Scientist: The target is a SPOR domain-containing protein from Herpetosiphon, or possibly one domain of it.

Target sequence: MRWLIWMSCLFLLASCSSAEPNIGSMTQSPINDKDPLMTQITNPHLERSARVLATSDLSLTQEPAFVPAQTLGAQEALGLYNETWQMHVALYAFENQHQHQAAIQSLKQQLPSQGVYSSFGSNGPILFAAYAPNDGSTGDPIRAKHQVAKLATLFAGEE

Starting minibinder: SAEERARLIEEYRRIAEENGVSPEDRERLENYYRLLAEERIEIDVFLEFAGNELKKAIRRAAQ

In silico complex, binder last:
Amino acid sequence: MRWLIWMSCLFLLASCSSAEPNIGSMTQSPINDKDPLMTQITNPHLERSARVLATSDLSLTQEPAFVPAQTLGAQEALGLYNETWQMHVALYAFENQHQHQAAIQSLKQQLPSQGVYSSFGSNGPILFAAYAPNDGSTGDPIRAKHQVAKLATLFAGEE
Amino acid sequence: SAEERARLIEEYRRIAEENGVSPEDRERLENYYRLLAEERIEIDVFLEFAGNELKKAIRRAAQ
């Protein structure tokens, strides 16, 4: 009986995460190594994480990180943006992973308190942070959340 | 919490075994468990993607 309850929850989650058409992502190259911001990346772990995100089906363009690296004590930062979902992504390179928890708390204090979905993740020295509106302004909030979570998972899986 | 993450992983492993999920699908799920245990993803992200993969794995095993 508990399995049927769990399976029902899993079915609901799977329904929310069903494959969506990726028509918007087919129109643009997500990241270009000739972009001036990409050519300024010096940390090899940061570059690798950026290249992993470039394999997503989302069109990502470079922008300044939505919180500057120095505010978090990061050595370097890269900002990425998806116009379809108005999603802001930031990757931060730290000297060590122990700095990530304090940085996440600082990021949470600087993000909007409502109207966005955000997600954070660690992978070695790199901290991932992303947020997008979840108030219906860019479409179905469940789909907006899914797109953020998809990037977080892609980032997290990099070896 | 680390206890909540461990409980979720144990529950997912139990469900996969009881539903006859293939060794290949179990290995794919283990990758998600590692991400969760190492705090590389948040719990809600895990539930979304590992849950979907478990559902697919159970469907494949039922065929």
């Amino acid at each position: 009986m508990r399995w049927l309850i769990w399976m029902s929850c899993l079915f609901l989650l799977a329904s929310c995460s069903s494959a969506e058409p990726n028509i918007g992502s087919m129109t643009q190259s997500p990241i270009n190594d000739k972009d001036p911001l990409m050519t300024q990346i010096t940390n090899p772990h940061l570059e690798r994480s950026a290249r992993v995100l470039a394999t997503s089906d989302l069109s990502l363009t470079q922008e300044p990180a939505f919180v500057p690296a120095q505010t978090l004590g990061a050595q370097e930062a890269l900002g990425l943006y998806n116009e379809t979902w108005q999603m802001h992504v930031a990757l931060y390179a730290f000297e060590n992973q122990h700095q990530h928890q304090a940085a996440i708390q600082s990021l949470k204090q600087q993000l909007p308190s409502q109207g966005v979905y955000s997600s954070f993740g660690s992978n070695g020295p790199i901290l991932f942070a992303a947020y997008a509106p979840n108030d219906g302004s860019t479409g179905d909030p469940i789909r907006a959340k899914h797109q953020v979570a998809k990037l977080a998972t892609l980032f997290a899986g990099e070896e | 919490s680390a206890e909540e993450r461990a409980r979720l992983i144990e529950e997912y492993r139990r469900i996969a075994e009881e539903n006859g999920v293939s060794p290949e699908d179990r290995e794919r799920l283990e990758n998600y468990y590692r991400l969760l245990a190492e705090e590389r993803i948040e719990i809600d992200v895990f539930l979304e993607f590992a849950g979907n993969e478990l559902k697919k794995a159970i469907r494949r095993a039922a065929q």

Colleague: Every structure and outcome we discuss is predicted, and none rests on a binding measurement.

Scientist: Take E42Y in the binder. E42 sits in a loop and only grazes the target's S118, S119 and F120. Does the mutant retain, exceed or fall short of the starting design's binding?

Colleague: It is predicted to fall far short, with no reliable placement on the target. An aromatic ring may be a poor substitute for a flexible acid here, though such faint original contacts don't explain the loss.

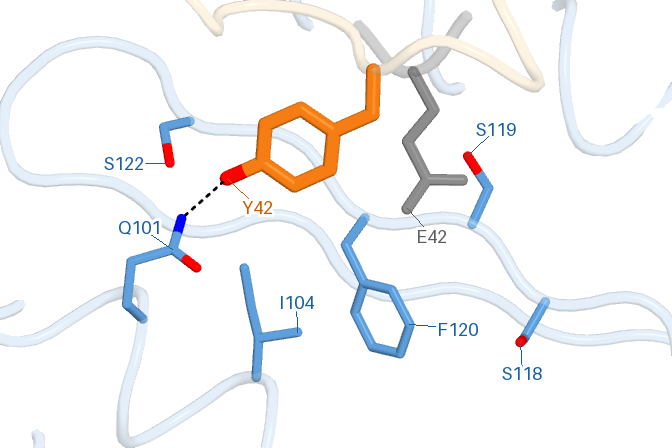
E42Y near the target's S118, S119 and F120, with the old side chain gray, the new one orange and target residues blue. In every panel, a dashed line is a polar contact in that particular model; the description keeps to bonds found in a majority of the models.

Scientist: V45, in the binder's third helix, rests against the target's A149. Would ordering V45I give me a better binder?

Colleague: No, a much worse one by prediction. Isoleucine still touches A149, but the binder shifts, its R40 packing against the target's N123 and its E42 hydrogen bonding to the target's F120 backbone. Despite those gains, extra hydrocarbon at position 45 seems unwelcome.

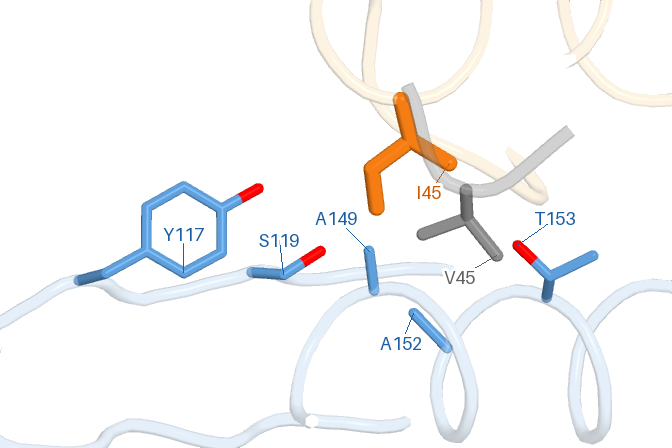
V45I with the target's S119, A149, A152 and T153.

Scientist: Consider R34K with E42S. R34, in the binder's second helix, forms a salt bridge with the target's E159, while E42 brushes the target's S118 to F120. Is this mutant a stronger binder?

Colleague: No, it is predicted to be far weaker, and its position on the target is uncertain. Lysine keeps a positive charge and serine removes a negative one, but this mutant alone can't separate their effects.

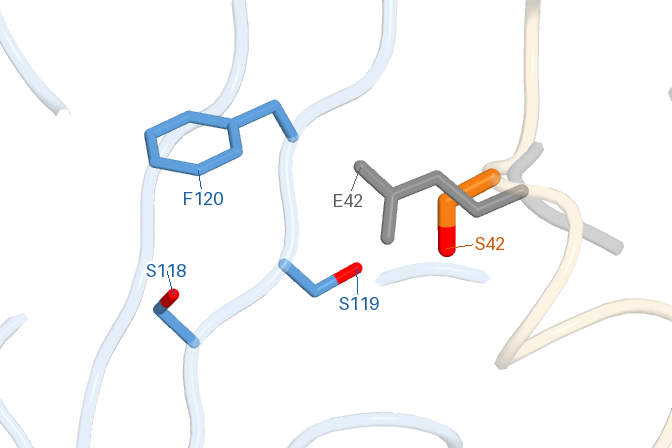
E42S beside the target's S118, S119 and F120.

Scientist: The binder's loop residue R40 lies against the target's S122 and A156, and hydrogen bonds to N123 and the backbone of A156 and E158. Is binding preserved, improved or reduced following R40K?

Colleague: Greatly reduced in the prediction, with no convincing complex. Arginine's flat guanidinium group can donate hydrogen bonds in several directions at once. Lysine has the same charge but probably can't reproduce that geometry.

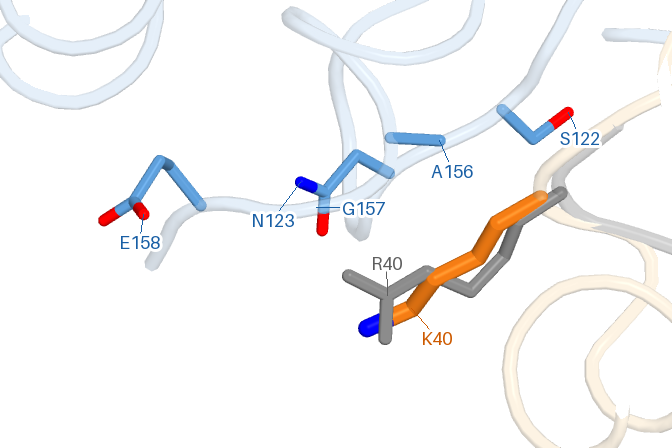
R40K among the target's S122, N123, A156 and E158.

Scientist: The binder's L8, in the first helix, has no lasting target contact, and its Y32, in the second, just reaches the target's T153. True or false: L8Y with Y32E would outperform the starting design.

Colleague: False, it is expected to underperform badly and has no well-defined pose. A ring at 8 or a new charge at 32 could disturb the binder's own packing, but neither can be singled out.

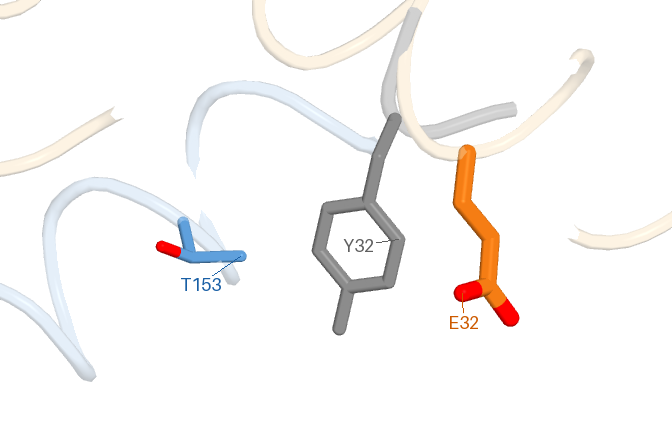
Y32E near the target's T153, with the mutant overlaid on the earlier pose.

Scientist: Now R34K alone, replacing the arginine that pairs with the target's E159. Which better describes it, a stronger binder than the start or a weaker one?

Colleague: A stronger binder, as predicted, so it becomes the working design. Lysine keeps the salt bridge, the pose shifts, and the binder's E42 gains a hydrogen bond to the target's F120 backbone. The adjusted fit may account for the improvement. This also points to E42S as the trouble in the earlier pair.

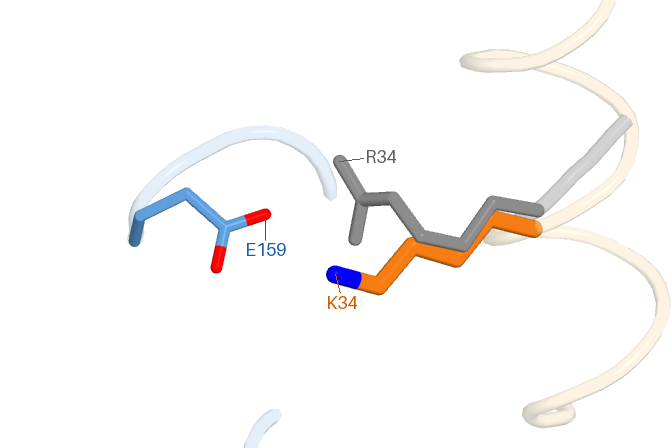
R34K with the target's E159.

Scientist: L35, in the binder's second helix, sits against the target's A156 and G157. Does L35W retain, exceed or fall short of the working design's binding?

Colleague: It falls well short in the modelling, with no dependable binding arrangement. Alanine and glycine offer a surface close to the target's backbone, which leucine's shape probably fits better than a broad, rigid indole does.

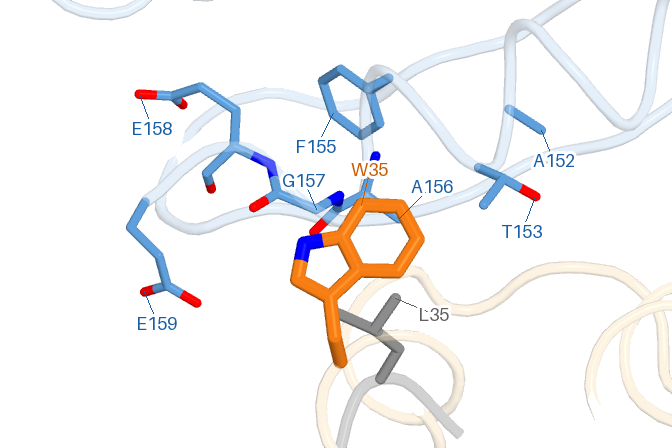
L35W near the target's A156 and G157, overlaid on the earlier pose.

Scientist: In the working design, the binder's R40 still touches the target's S122 and A156 and bonds to the A156 and E158 backbone, and it also forms a salt bridge with E159. Would ordering R40K on this background give me a better binder?

Colleague: No, the prediction is for a far worse binder that again finds no clear pose. Lysine could in principle pair with that glutamate, so charge alone appears insufficient.

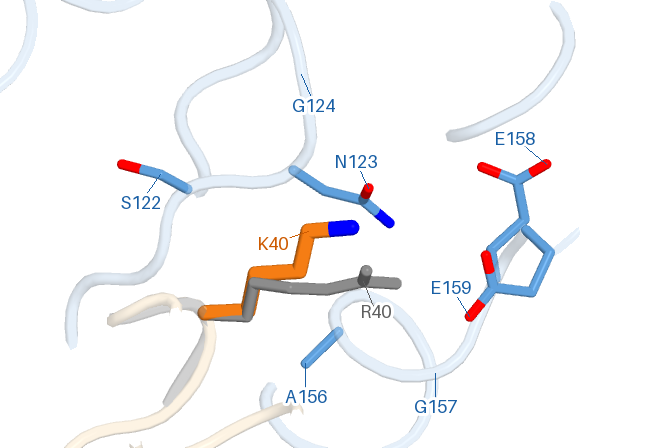
R40K near the target's A156, E158 and E159, overlaid on the earlier pose.

Scientist: R40F puts a flat ring in place of the arginine spanning the target's S122 and A156. Is that a stronger binder?

Colleague: No, it is computed to be much weaker, without a trustworthy complex. Phenylalanine offers packing surface, but its side chain can form neither the hydrogen bonds nor the salt bridge, which likely costs too much.

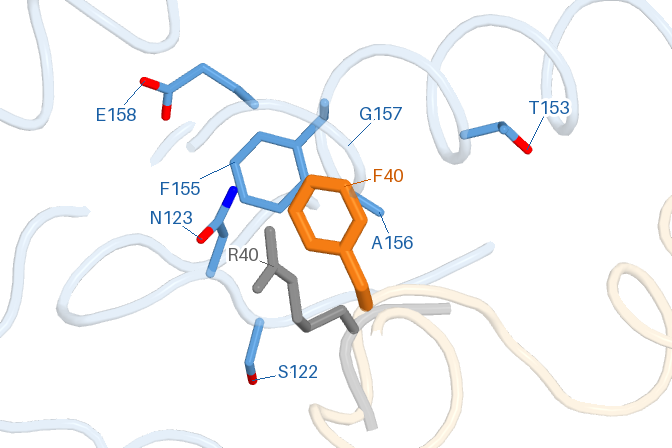
R40F near the target's S122, A156 and E158, overlaid on the earlier pose.

Scientist: R40Y offers a ring with a hydroxyl where arginine bonds to the target's A156 and E158 backbone. Is binding preserved, improved or reduced?

Colleague: Predicted binding is sharply reduced, and the placement is unresolved. A neutral hydroxyl on a stiff ring is presumably no replacement for a charged group with several donors.

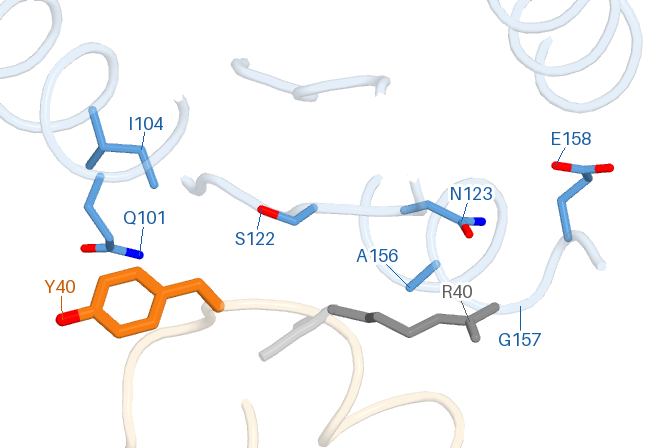
R40Y near the target's S122, N123, A156 and E158, overlaid on the earlier pose.

Scientist: R40K with V45L changes both that arginine and the valine touching the target's A149. True or false: this mutant would outperform the working design.

Colleague: False, it is predicted to do far worse, with no settled pose. R40K does that by itself, so we learn only that leucine at 45 doesn't rescue it.

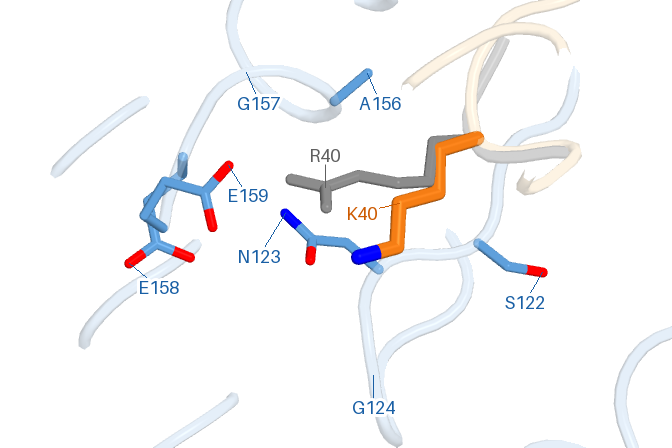
R40K from the double mutant near the target's S122, A156 and E159, overlaid on the earlier pose.

Scientist: F49, in the binder's third helix, lies across the target's H146, A149 and K150. Is F49L better described as stronger or weaker than the working design?

Colleague: Neither; it is predicted to bind about equally, and F49 stays. Leucine keeps A149 and K150 and trades H146 for T153, while the binder's E48 picks up the target's A149. The binder's E39 and E42 lose their hydrogen bonds to the target's S122 and F120 backbone, respectively. Hydrophobic coverage seems to matter more at 49 than aromaticity.

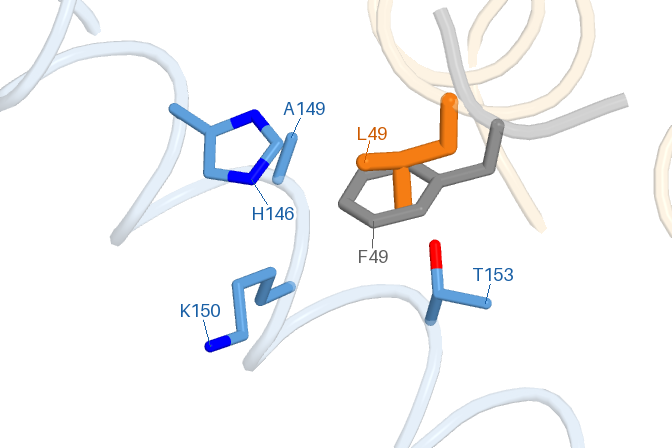
F49L with the target's H146, A149, K150 and T153.

Scientist: V45N replaces the valine on the target's A149 with a polar amide. Does it retain, exceed or fall short of the working design's binding?

Colleague: It exceeds it in the prediction and joins R34K in the working design. Asparagine still packs on A149, and hydrogen bonds to its backbone and to the target's S119 and T153. That suggests a site with polar partners that valine and isoleucine can't satisfy.

The pose shifts too. The binder's Y32 settles against the target's T153, E42 forms a salt bridge with the target's K108, and R40 takes over from E39 in the backbone-to-backbone bond with the target's S122. The binder's D44 stops packing on the target's Y117.

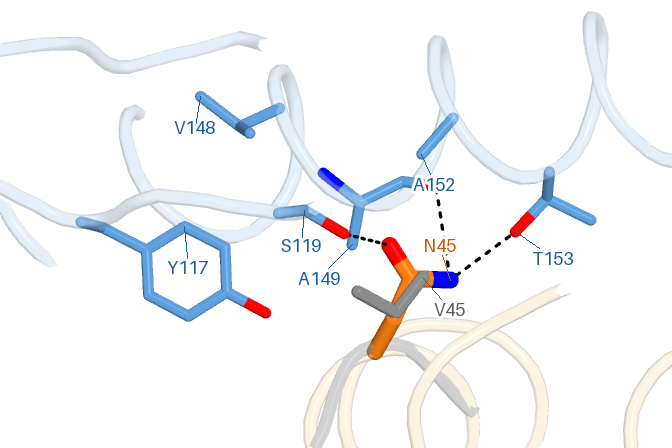
V45N with the target's S119, A149 and T153, with the old binder overlaid on the new pose.

Scientist: L47, also in the binder's third helix, makes no consistent target contact. Would ordering L47M give me a better binder?

Colleague: No, a considerably worse one by prediction, with no credible pose. The contacts don't explain this. A more flexible side chain might support the binder's fold less well, but that is speculation.

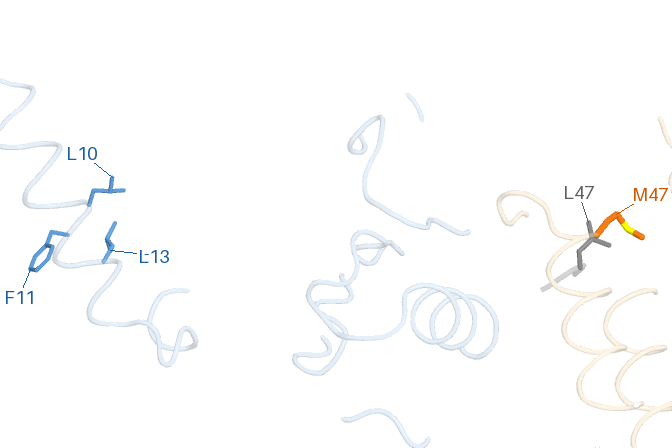
L47M with the target's L10, F11 and L13.

Scientist: N19E and Y33F lie in the binder's first and second helices, and neither original residue keeps contact with the target. Is the double mutant a stronger binder?

Colleague: Yes, it is predicted to be stronger, and both mutations carry forward. Neither new residue holds a target contact either. Adding a charge and removing a hydroxyl may act indirectly through the binder's structure, and we can't say which matters.

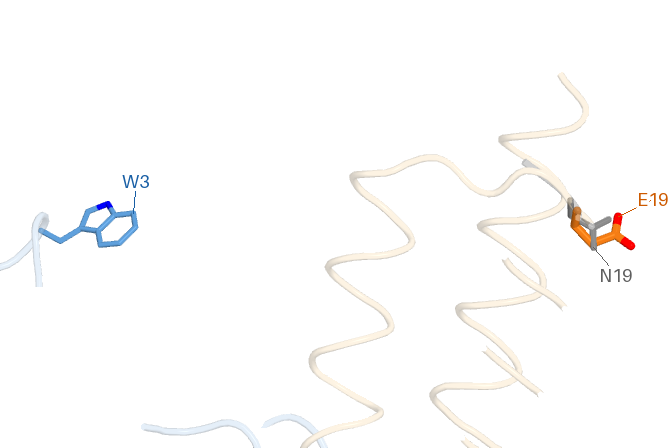
N19E with the target's W3.

Scientist: Consider L35I with E42P. The binder's L35 meets the target's A156 and G157, while its E42 now pairs with the target's K108, packs against F120 and bonds to that residue's backbone. Is binding preserved, improved or reduced?

Colleague: Heavily reduced, as modelled, with no reliable docking. Proline removes the charge and constrains the loop, while isoleucine moves the branch point closer to the helix backbone. Either or both could be responsible.

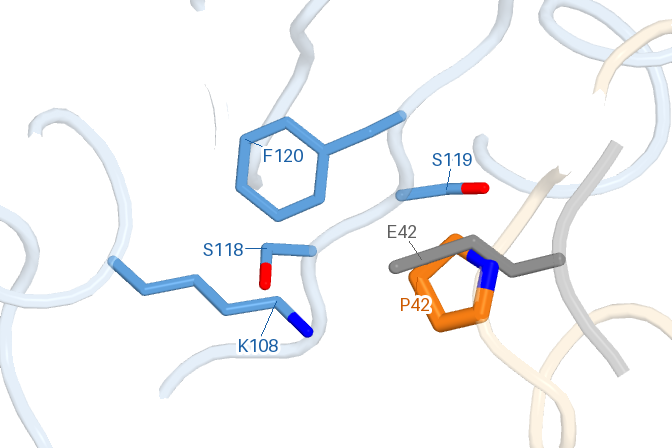
E42P near the target's K108 and F120, overlaid on the earlier pose.

Scientist: The binder's F49 now covers the target's H146, A149, K150 and T153. True or false: F49R would outperform the working design.

Colleague: False, it is expected to underperform by a wide margin. Arginine touches A149 and K150 but misses H146 and T153, the pose shifts, and the binder's N52 loses the target's H146. Since leucine was tolerated, the likely problem is putting a positive charge on a packing surface beside the target's K150.

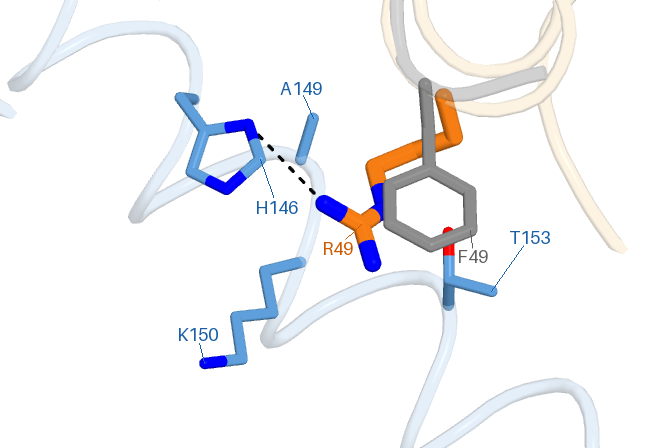
F49R with the target's H146, A149, K150 and T153, with the old binder overlaid on the new pose.

Scientist: The binder's R40 currently packs on the target's S122 and A156, and bonds to N123 and the backbone of S122, A156 and E158. Is R40Q a stronger or a weaker binder than the working design?

Colleague: A much weaker one in the prediction, with its placement left in doubt. Glutamine can donate hydrogen bonds, but it is shorter and neutral. Like the other replacements, it probably lacks arginine's combination of reach and bonding geometry.

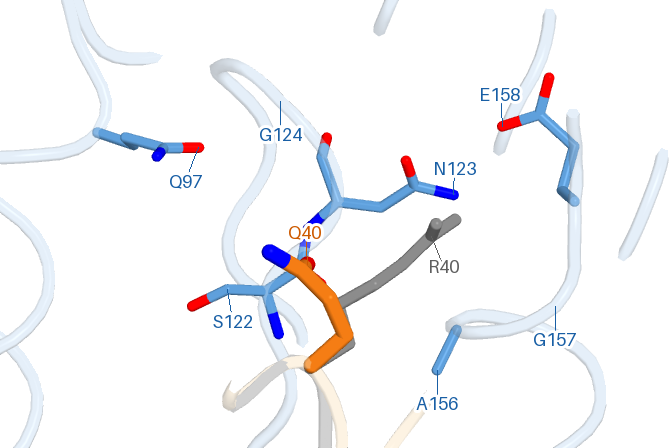
R40Q near the target's S122, N123, A156 and E158, overlaid on the earlier pose.

Scientist: Which design comes out best overall?

Colleague: The one carrying N19E, Y33F, R34K and V45N. It is predicted to bind far better than the start, with a confidently modelled interface.

Final sequence: SAEERARLIEEYRRIAEEEGVSPEDRERLENYFKLLAEERIEIDNFLEFAGNELKKAIRRAAQ

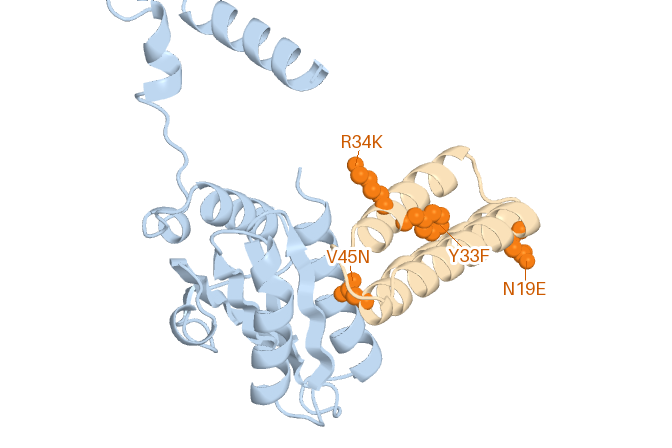
The final complex, with the target pale blue, the binder pale orange and the side chains that differ from the start as orange spheres.

Scientist: So what does this target want from a binder?

Colleague: The predictions favor a binder that engages both the target's strand around S119 to N123 and its helix from K145 to G157. They most consistently favor arginine at binder position 40, linking S122 and N123 with the backbone of A156 and E158. They also favor a small amide at 45 to connect S119 with A149 and T153, and glutamate at 42 for K108 and F120.

Around those polar contacts, they favor leucine at binder position 35 against the target's A156 and G157, and phenylalanine at 49 over A149 and K150, where leucine does about as well. The binder's Y32 packs on the target's T153, and its E48 and N52 meet the target's H146, though none of these is tested alone. K34 and the E19 and F33 pair are worth keeping despite lying outside the final design's main contacts.

The predictions argue against lysine, glutamine or aromatic rings at binder position 40, tyrosine or serine at 42, isoleucine at 45, tryptophan at 35 and arginine at 49. L47M shows that even a mild change without steady target contact can carry a large predicted cost.